# Substitutions in a nanobody against a bacterial pathogenicity locus protein

The target was the bacterial protein named Pathogenicity locus, possibly a single domain of it: MNTSMQELQTIPGVGKSIARDLLDLGIRHVRDLTGRDPERLYHKLSVLRGMHIDRCVLYTFRCSVYYASRKKHDPALLKWWNWKDDKIGKTGRPSAGATTVQQRQESRPDPMGSPSWKGKS

The starting nanobody, numbered sequentially rather than by an antibody scheme: QVQLAESGGGLVQPGGSLRLSCSASGGTSGIFDMGWYRQAPGKQRELVASIFLHSGDGTNYADSVKGRFTISRDNVEKRVYLEMNNLKPEDTAVYYCNAMTMRGQYWGQGTQVTVSS

The two are predicted to dock like this:
Amino acid sequence: MNTSMQELQTIPGVGKSIARDLLDLGIRHVRDLTGRDPERLYHKLSVLRGMHIDRCVLYTFRCSVYYASRKKHDPALLKWWNWKDDKIGKTGRPSAGATTVQQRQESRPDPMGSPSWKGKS
Amino acid sequence: QVQLAESGGGLVQPGGSLRLSCSASGGTSGIFDMGWYRQAPGKQRELVASIFLHSGDGTNYADSVKGRFTISRDNVEKRVYLEMNNLKPEDTAVYYCNAMTMRGQYWGQGTQVTVSS
Repeated sequence: MNTSMQELQTIPGVGKSIARDLLDLGIRHVRDLTGRDPERLYHKLSVLRGMHIDRCVLYTFRCSVYYASRKKHDPALLKWWNWKDDKIGKTGRPSAGATTVQQRQESRPDPMGSPSWKGKS
Repeated sequence: QVQLAESGGGLVQPGGSLRLSCSASGGTSGIFDMGWYRQAPGKQRELVASIFLHSGDGTNYADSVKGRFTISRDNVEKRVYLEMNNLKPEDTAVYYCNAMTMRGQYWGQGTQVTVSS
């Protein structure tokens, strides 16, 4: 349990709260995210908690699945805020791709710095 | 939305070669990374190779295939290839094409590669 908590927190943007969420979903190791669907994980979490879960958790799950599914990563895509819905749809290409993000927004921090934010409790 | 189709699998002798191909169709503009996984009977699915589609040469290989396998892409035809040389019995598996998008990932149905004398 504690070892799994430590391992899961190595995922970019995953703090104690989201690591706990992953454990409650049956994800004990980073490799357990390989092949998982972040939308289904997010939906299962909402059902498990019986409440709406902040979409920042979904964005972090998208980033986490990418992190786990590859050994070599685009550094821009290791930032969970680049996986927001509006970043996905605007250009027909990942707006979080290094080109788009680096051109316009590389110096601006996202207002939500950490995905440790819990849903409505 | 994205559909992946693999081809090029088959039976080959140890030391032989095969070239796998994967074509992507549907909403392909959102794909930023493609790769190959394999799964042998009774084993976990493992990443074999991957390549970035947007920029640079973001290639990566599993240690067990370095120097023997080469991943490449054809951006015009939206294809990726896995050239497999000096094949060993340990390479026997179902090989799956995998594509990453911002909303999730997509899998092909798999193609069997069997390395046997």

None of these binders was made or assayed; all structures and effects on binding are computed predictions.

## 1. D33E, S50D and M102T

The first variant combined D33E in CDR1, S50D in CDR2 and M102T in CDR3, and was predicted to bind far worse than the starting design. Originally, binder D33 formed a salt bridge with target R70, S50 rested against the same arginine, and M102 lay against target L77, W83, I88 and P94. The variant could not be placed reliably. Extra negative charge might seem to suit an arginine, but two neighboring carboxylates may have repelled each other.

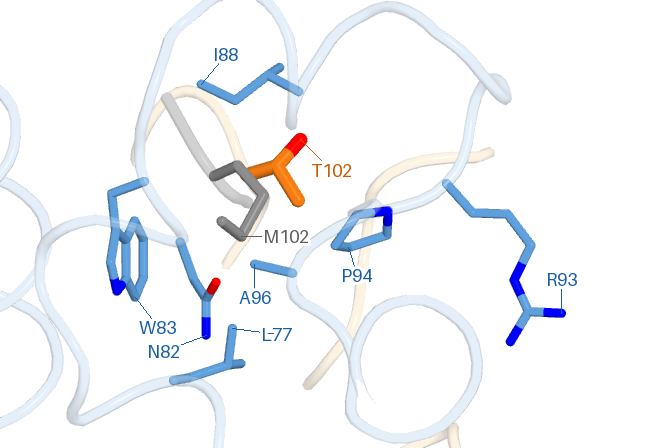
M102T near target L77, W83, I88 and P94, with the variant laid onto the earlier pose (old side chain gray, new one orange, target residues blue). Dashes in these pictures mark polar contacts in a single prediction; the description keeps to bonds found in a majority of the models.

## 2. G58F and T101V

With G58F in CDR2 and T101V in CDR3, predicted affinity was far lower than for the starting design. G58 had only grazed target K72, whereas the phenylalanine covered K72, H73 and D74. Binder F52 lost those same contacts, so the new ring seemed to displace an existing one. V101 lost the threonine's faint contact with target W83, and new hydrogen bonds elsewhere, to target R70 and the K71 backbone, did not compensate.

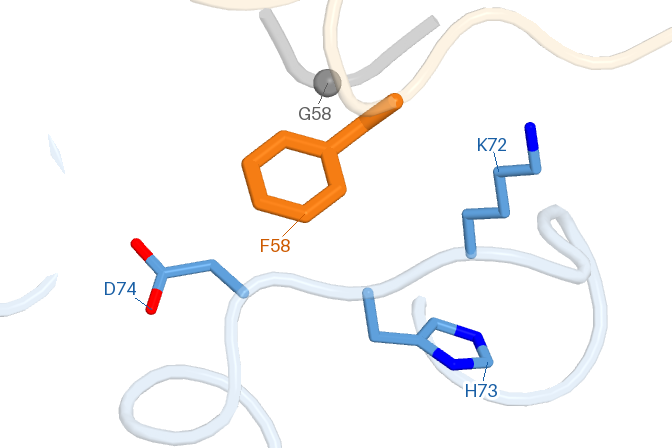
G58F beside target K72, H73 and D74.

## 3. G30T and F52Y

Pairing G30T in CDR1 with F52Y in CDR2 was expected to hurt binding greatly. Position 30 had no stable contact before or after. The tyrosine hydrogen-bonded to target D74 and stayed against it, but gave up the phenylalanine's contacts with K72 and H73. Binder D57 also lost its backbone hydrogen bond to target K72. Accommodating the hydroxyl may have drawn CDR2 away from this target loop.

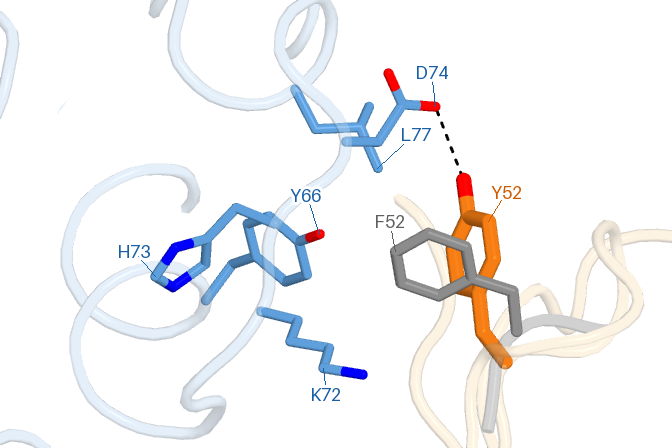
F52Y with target Y66, K72, H73, D74 and L77.

## 4. D57G and M102A

The variant carrying D57G in CDR2 and M102A was predicted to bind far worse than the starting design. G57 no longer made the backbone hydrogen bond to target K72, perhaps because glycine loosened the loop. A102 kept contact with target W83 and I88 and gained a backbone hydrogen bond with G92, but did not reach L77 or P94. The effects of the two substitutions could not be separated.

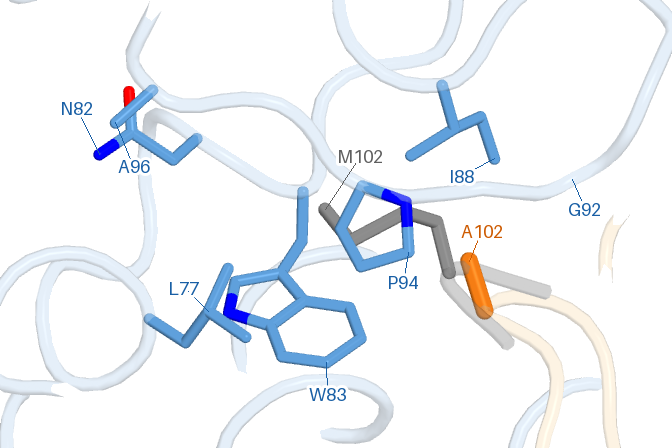
M102A among target L77, W83, I88, G92 and P94.

## 5. F32I and H54T

Together, F32I in CDR1 and H54T in CDR2 were predicted to be deleterious. Isoleucine touched the same target residues as phenylalanine: Y66, L77 and W83. H54 had only brushed target R93, while T54 hydrogen-bonded to D74. Other hydrogen bonds formed to target R70 and K71, and the one from binder D57 disappeared. These contacts did not clearly explain the decline, although a branched side chain may fit the aromatic patch less well than a flat ring.

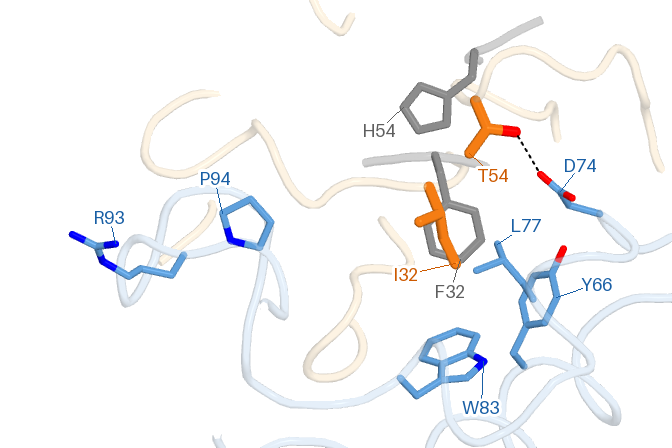
F32I and H54T with target Y66, D74, L77, W83 and R93.

## 6. S29W and D33S

Two CDR1 substitutions, S29W and D33S, gave much lower predicted affinity, leaving the starting sequence as the best design so far. S29 had made no lasting contact, while D33 had paired with target R70. No reliable binding arrangement emerged. Serine could not have preserved the salt bridge, and the bulky tryptophan may also have been hard to accommodate.

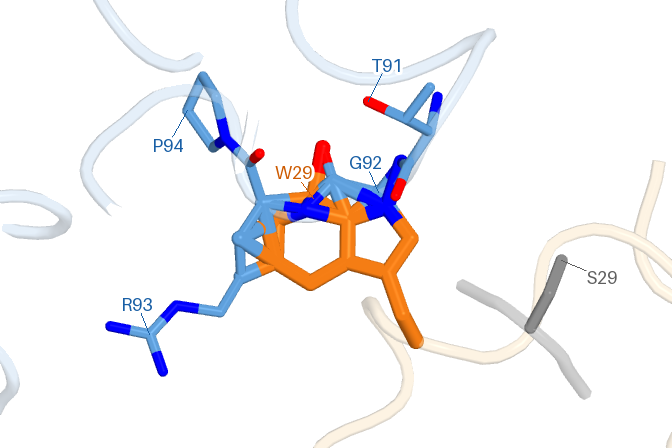
S29W near target T91, G92, R93 and P94.

## 7. F52M and G56S

Two CDR2 substitutions, F52M and G56S, gave higher predicted affinity, and both were carried forward. M52 lay against target K72 and H73, without the phenylalanine's contact with D74. Position 56 had no stable contact either way. The gains appeared in CDR3, where M102 added a backbone hydrogen bond with target G92 and contact with R93, and binder R103 hydrogen-bonded to the target G89 backbone. Flexible methionine may have let the nanobody settle more closely, though an indirect effect of serine was also possible.

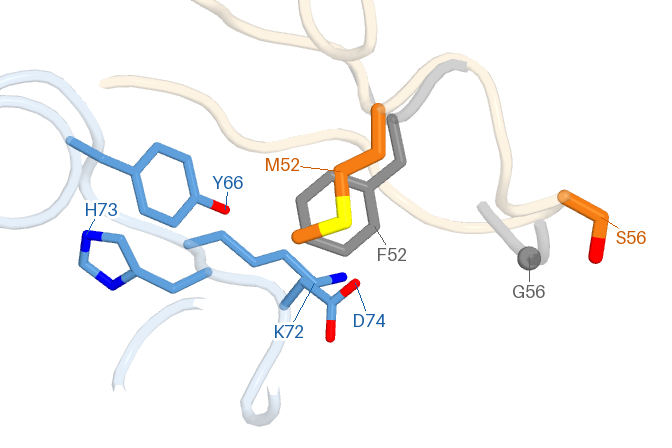
F52M and G56S with target Y66, K72, H73 and D74.

## 8. G30K, M102A and Q105E

Adding G30K in CDR1 with M102A and Q105E in CDR3 was expected to help, and this variant became the best design so far. G30 had only skimmed target residues T91 to P94, whereas K30 lay against I88 and formed a backbone hydrogen bond with it. A102 kept target W83 and I88 and added R62, giving up the methionine's other contacts. Position 105 moved from target G35 to S69 and formed a salt bridge with R70.

The nanobody shifted, with binder F32 trading target Y66 and P94 for I88, and binder R103 gaining a salt bridge to target D37. Better charge pairing plausibly contributed. M102A had also appeared in variant 4, so its effect probably depended on, or was outweighed by, the accompanying substitutions.

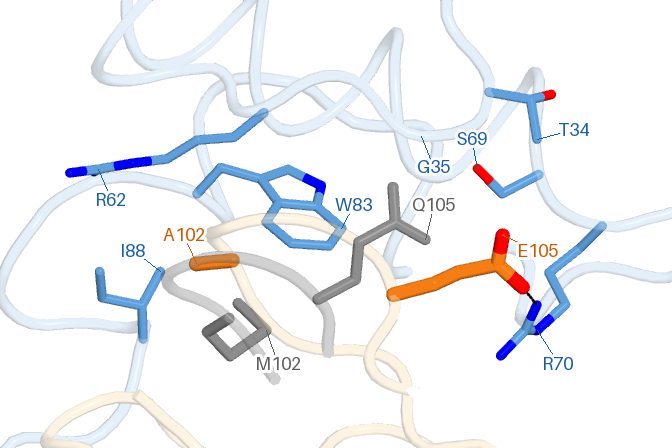
M102A and Q105E with target G35, R62, S69, R70, W83 and I88.

## 9. M52S and M100W

Relative to the best design so far, the variant with M52S in CDR2 and M100W in CDR3 was predicted to bind far worse. M52 had rested on target H73 and D74, and M100 on Y66 and R70. The new complex was too uncertain to assign contacts. Serine may have been too short to reach the target loop, or tryptophan too large to fit against the helix.

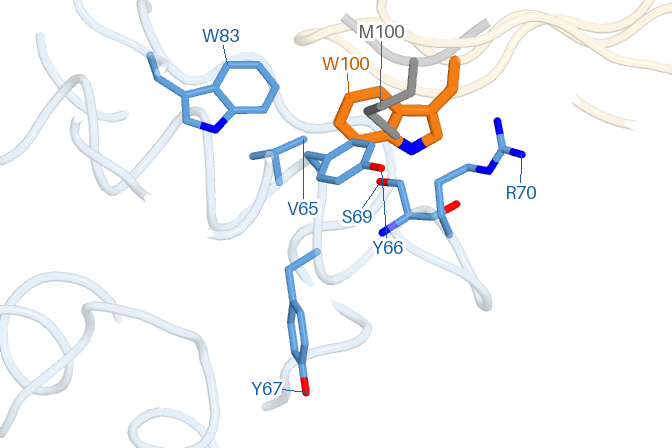
M100W beside target V65, Y66, S69, R70 and W83.

## 10. F32L and A102G

The combination of F32L and A102G was predicted to be strongly deleterious. Leucine retained target L77 and W83 but lost I88, and glycine hardly reached R62, W83 and I88, against which alanine had sat. The nanobody moved, and its R103 lost the salt bridge to target D37. Trimming two side chains that shared a hydrophobic patch probably left it poorly covered.

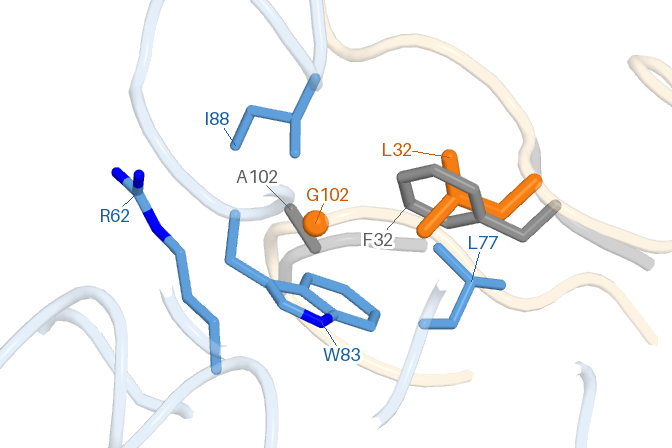
A102G and F32L with target R62, L77, W83 and I88.

## 11. T28L and A99V

After T28L in CDR1 and A99V in CDR3, predicted affinity was far lower. T28 had lightly touched target G89 and K90, while L28 lay against T91 and made a backbone hydrogen bond with it. Position 99 only grazed target R70 in either form. The contacts did not account for the result; one possibility is that valine strained the base of CDR3.

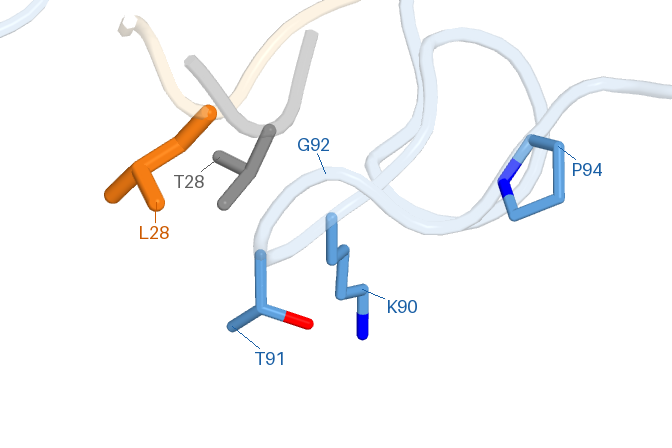
T28L near target K90, T91, G92 and P94.

## 12. F32L, M100Y and E105S

Introducing F32L, M100Y and E105S together was expected to hurt binding severely. Beforehand, F32 had covered target L77, W83 and I88, M100 had met Y66 and R70, and E105 had paired with R70. The variant had no dependable placement. Loss of the ring at 32 or the charge at 105 could have been responsible, as could burial of the tyrosine hydroxyl.

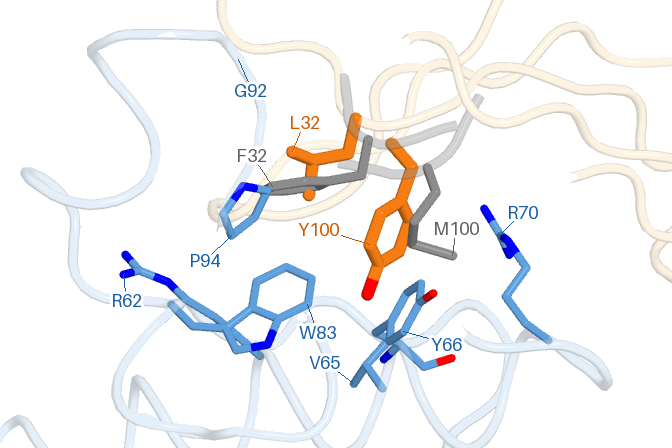
M100Y and F32L with target R62, V65, Y66, R70 and W83.

## 13. S29L and M100F

The combination of S29L and M100F was predicted to be beneficial, and both entered the best design so far. F100 kept the methionine's contacts with target Y66 and R70 and extended to V65, S69 and W83. S29 had only brushed target I88 and G89, whereas L29 rested on T91, and neighboring binder T28 gained a hydrogen bond to the target K90 backbone.

Phenylalanine plausibly filled the space by the helix without tryptophan's bulk or tyrosine's hydroxyl. However, each aromatic came with different companion substitutions, so that preference remained an inference.

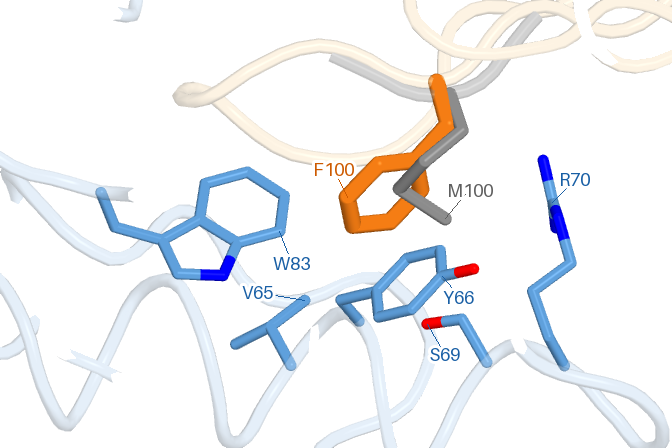
M100F beside target V65, Y66, S69, R70 and W83.

## 14. F32D and H54T

With F32D and H54T, the nanobody was predicted to bind far worse than the best design so far. In that design, F32 lay against target L77, W83 and I88, and H54 hydrogen-bonded to target D74. No trustworthy complex was obtained for the variant. Burying a carboxylate against hydrophobic side chains is costly, which made F32D the likelier cause, though H54T may have contributed.

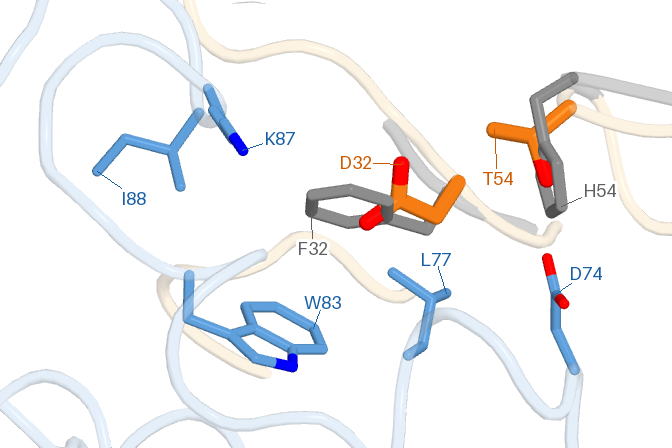
F32D and H54T near target D74, L77, W83 and I88, with the variant laid onto the earlier pose.

## 15. D33F and H54N

The substitutions D33F and H54N lowered predicted affinity. F33 exchanged the aspartate's salt bridge with target R70 for contact with Y66 and L77, while N54 lost the histidine's hydrogen bond to target D74. As the nanobody shifted, its T28, L29 and M52 lost their contacts with target K90, T91 and D74, respectively. The new hydrophobic packing seemed to repay only part of these losses.

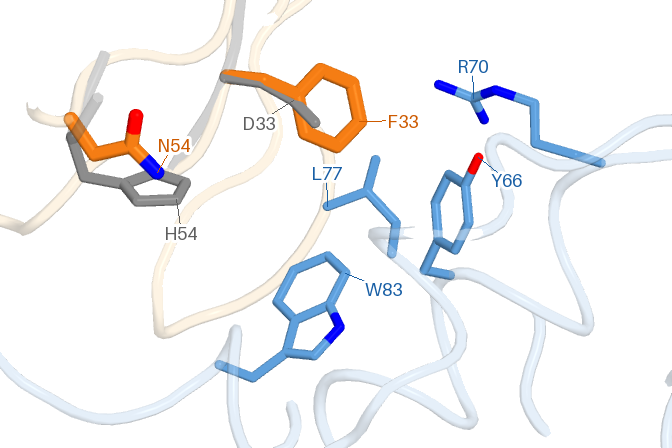
D33F and H54N with target Y66, R70, L77 and W83, the old binder laid onto the new pose.

## 16. F32L and R103T

Combining F32L with R103T in CDR3 was predicted to be highly deleterious. Binder R103 had formed a salt bridge with target D37 and lain against E39, despite the nearby positive charge of R40. The variant's position on the target was uncertain. Threonine has neither the reach nor the charge to replace arginine there, and leucine may have covered target L77, W83 and I88 less fully than F32 had.

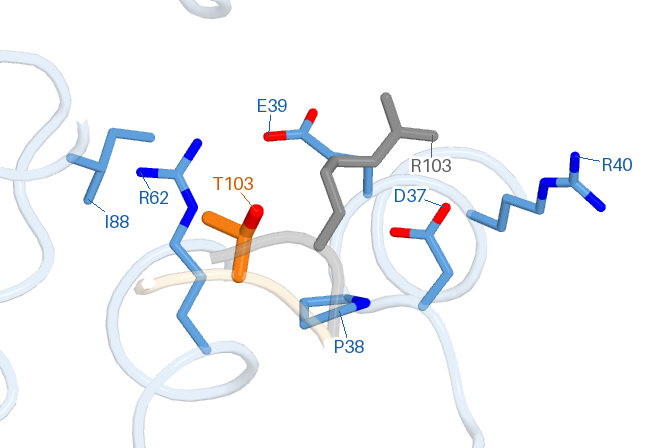
R103T near target D37, E39, R40 and R62, with the variant laid onto the earlier pose.

## The final design and what the predictions favored

Variant 13 was the best overall, carrying S29L, G30K, F52M, G56S, M100F, M102A and Q105E. It was predicted to bind far better than the starting design, with a confidently modelled interface.

Its sequence was: QVQLAESGGGLVQPGGSLRLSCSASGGTLKIFDMGWYRQAPGKQRELVASIMLHSSDGTNYADSVKGRFTISRDNVEKRVYLEMNNLKPEDTAVYYCNAFTARGEYWGQGTQVTVSS

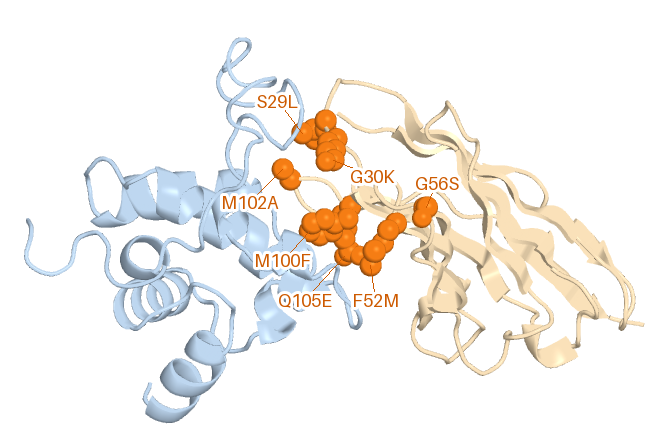
The whole final complex, with the target pale blue, the binder pale orange and side chains that differ from the start as orange spheres.

The predictions favored a hydrophobic center, with binder F32 on target L77, W83 and I88, and binder F100 spanning V65, Y66, S69, R70 and W83. Beside them, alanine sufficed at 102. Complementary charges surrounded this center: binder D33 and E105 paired with target R70, which also hydrogen-bonded to binder N98, while binder R103 paired with target D37.

At the edges, the favored design placed a flexible methionine at 52 against target H73 and D74, and a hydrogen-bonding histidine at 54 by D74. Binder T28, L29 and K30 followed the target loop from I88 to T91 through packing and hydrogen bonds to its backbone.

Because substitutions always came in groups, the advice on what to avoid is tentative. The predictions disfavored every variant that replaced binder F32, D33 or H54, as well as those with tryptophan or tyrosine at 100, glycine at 102, or a short neutral residue in place of R103 or E105. They generally favored adding contacts while keeping the aromatic center and its salt bridges intact.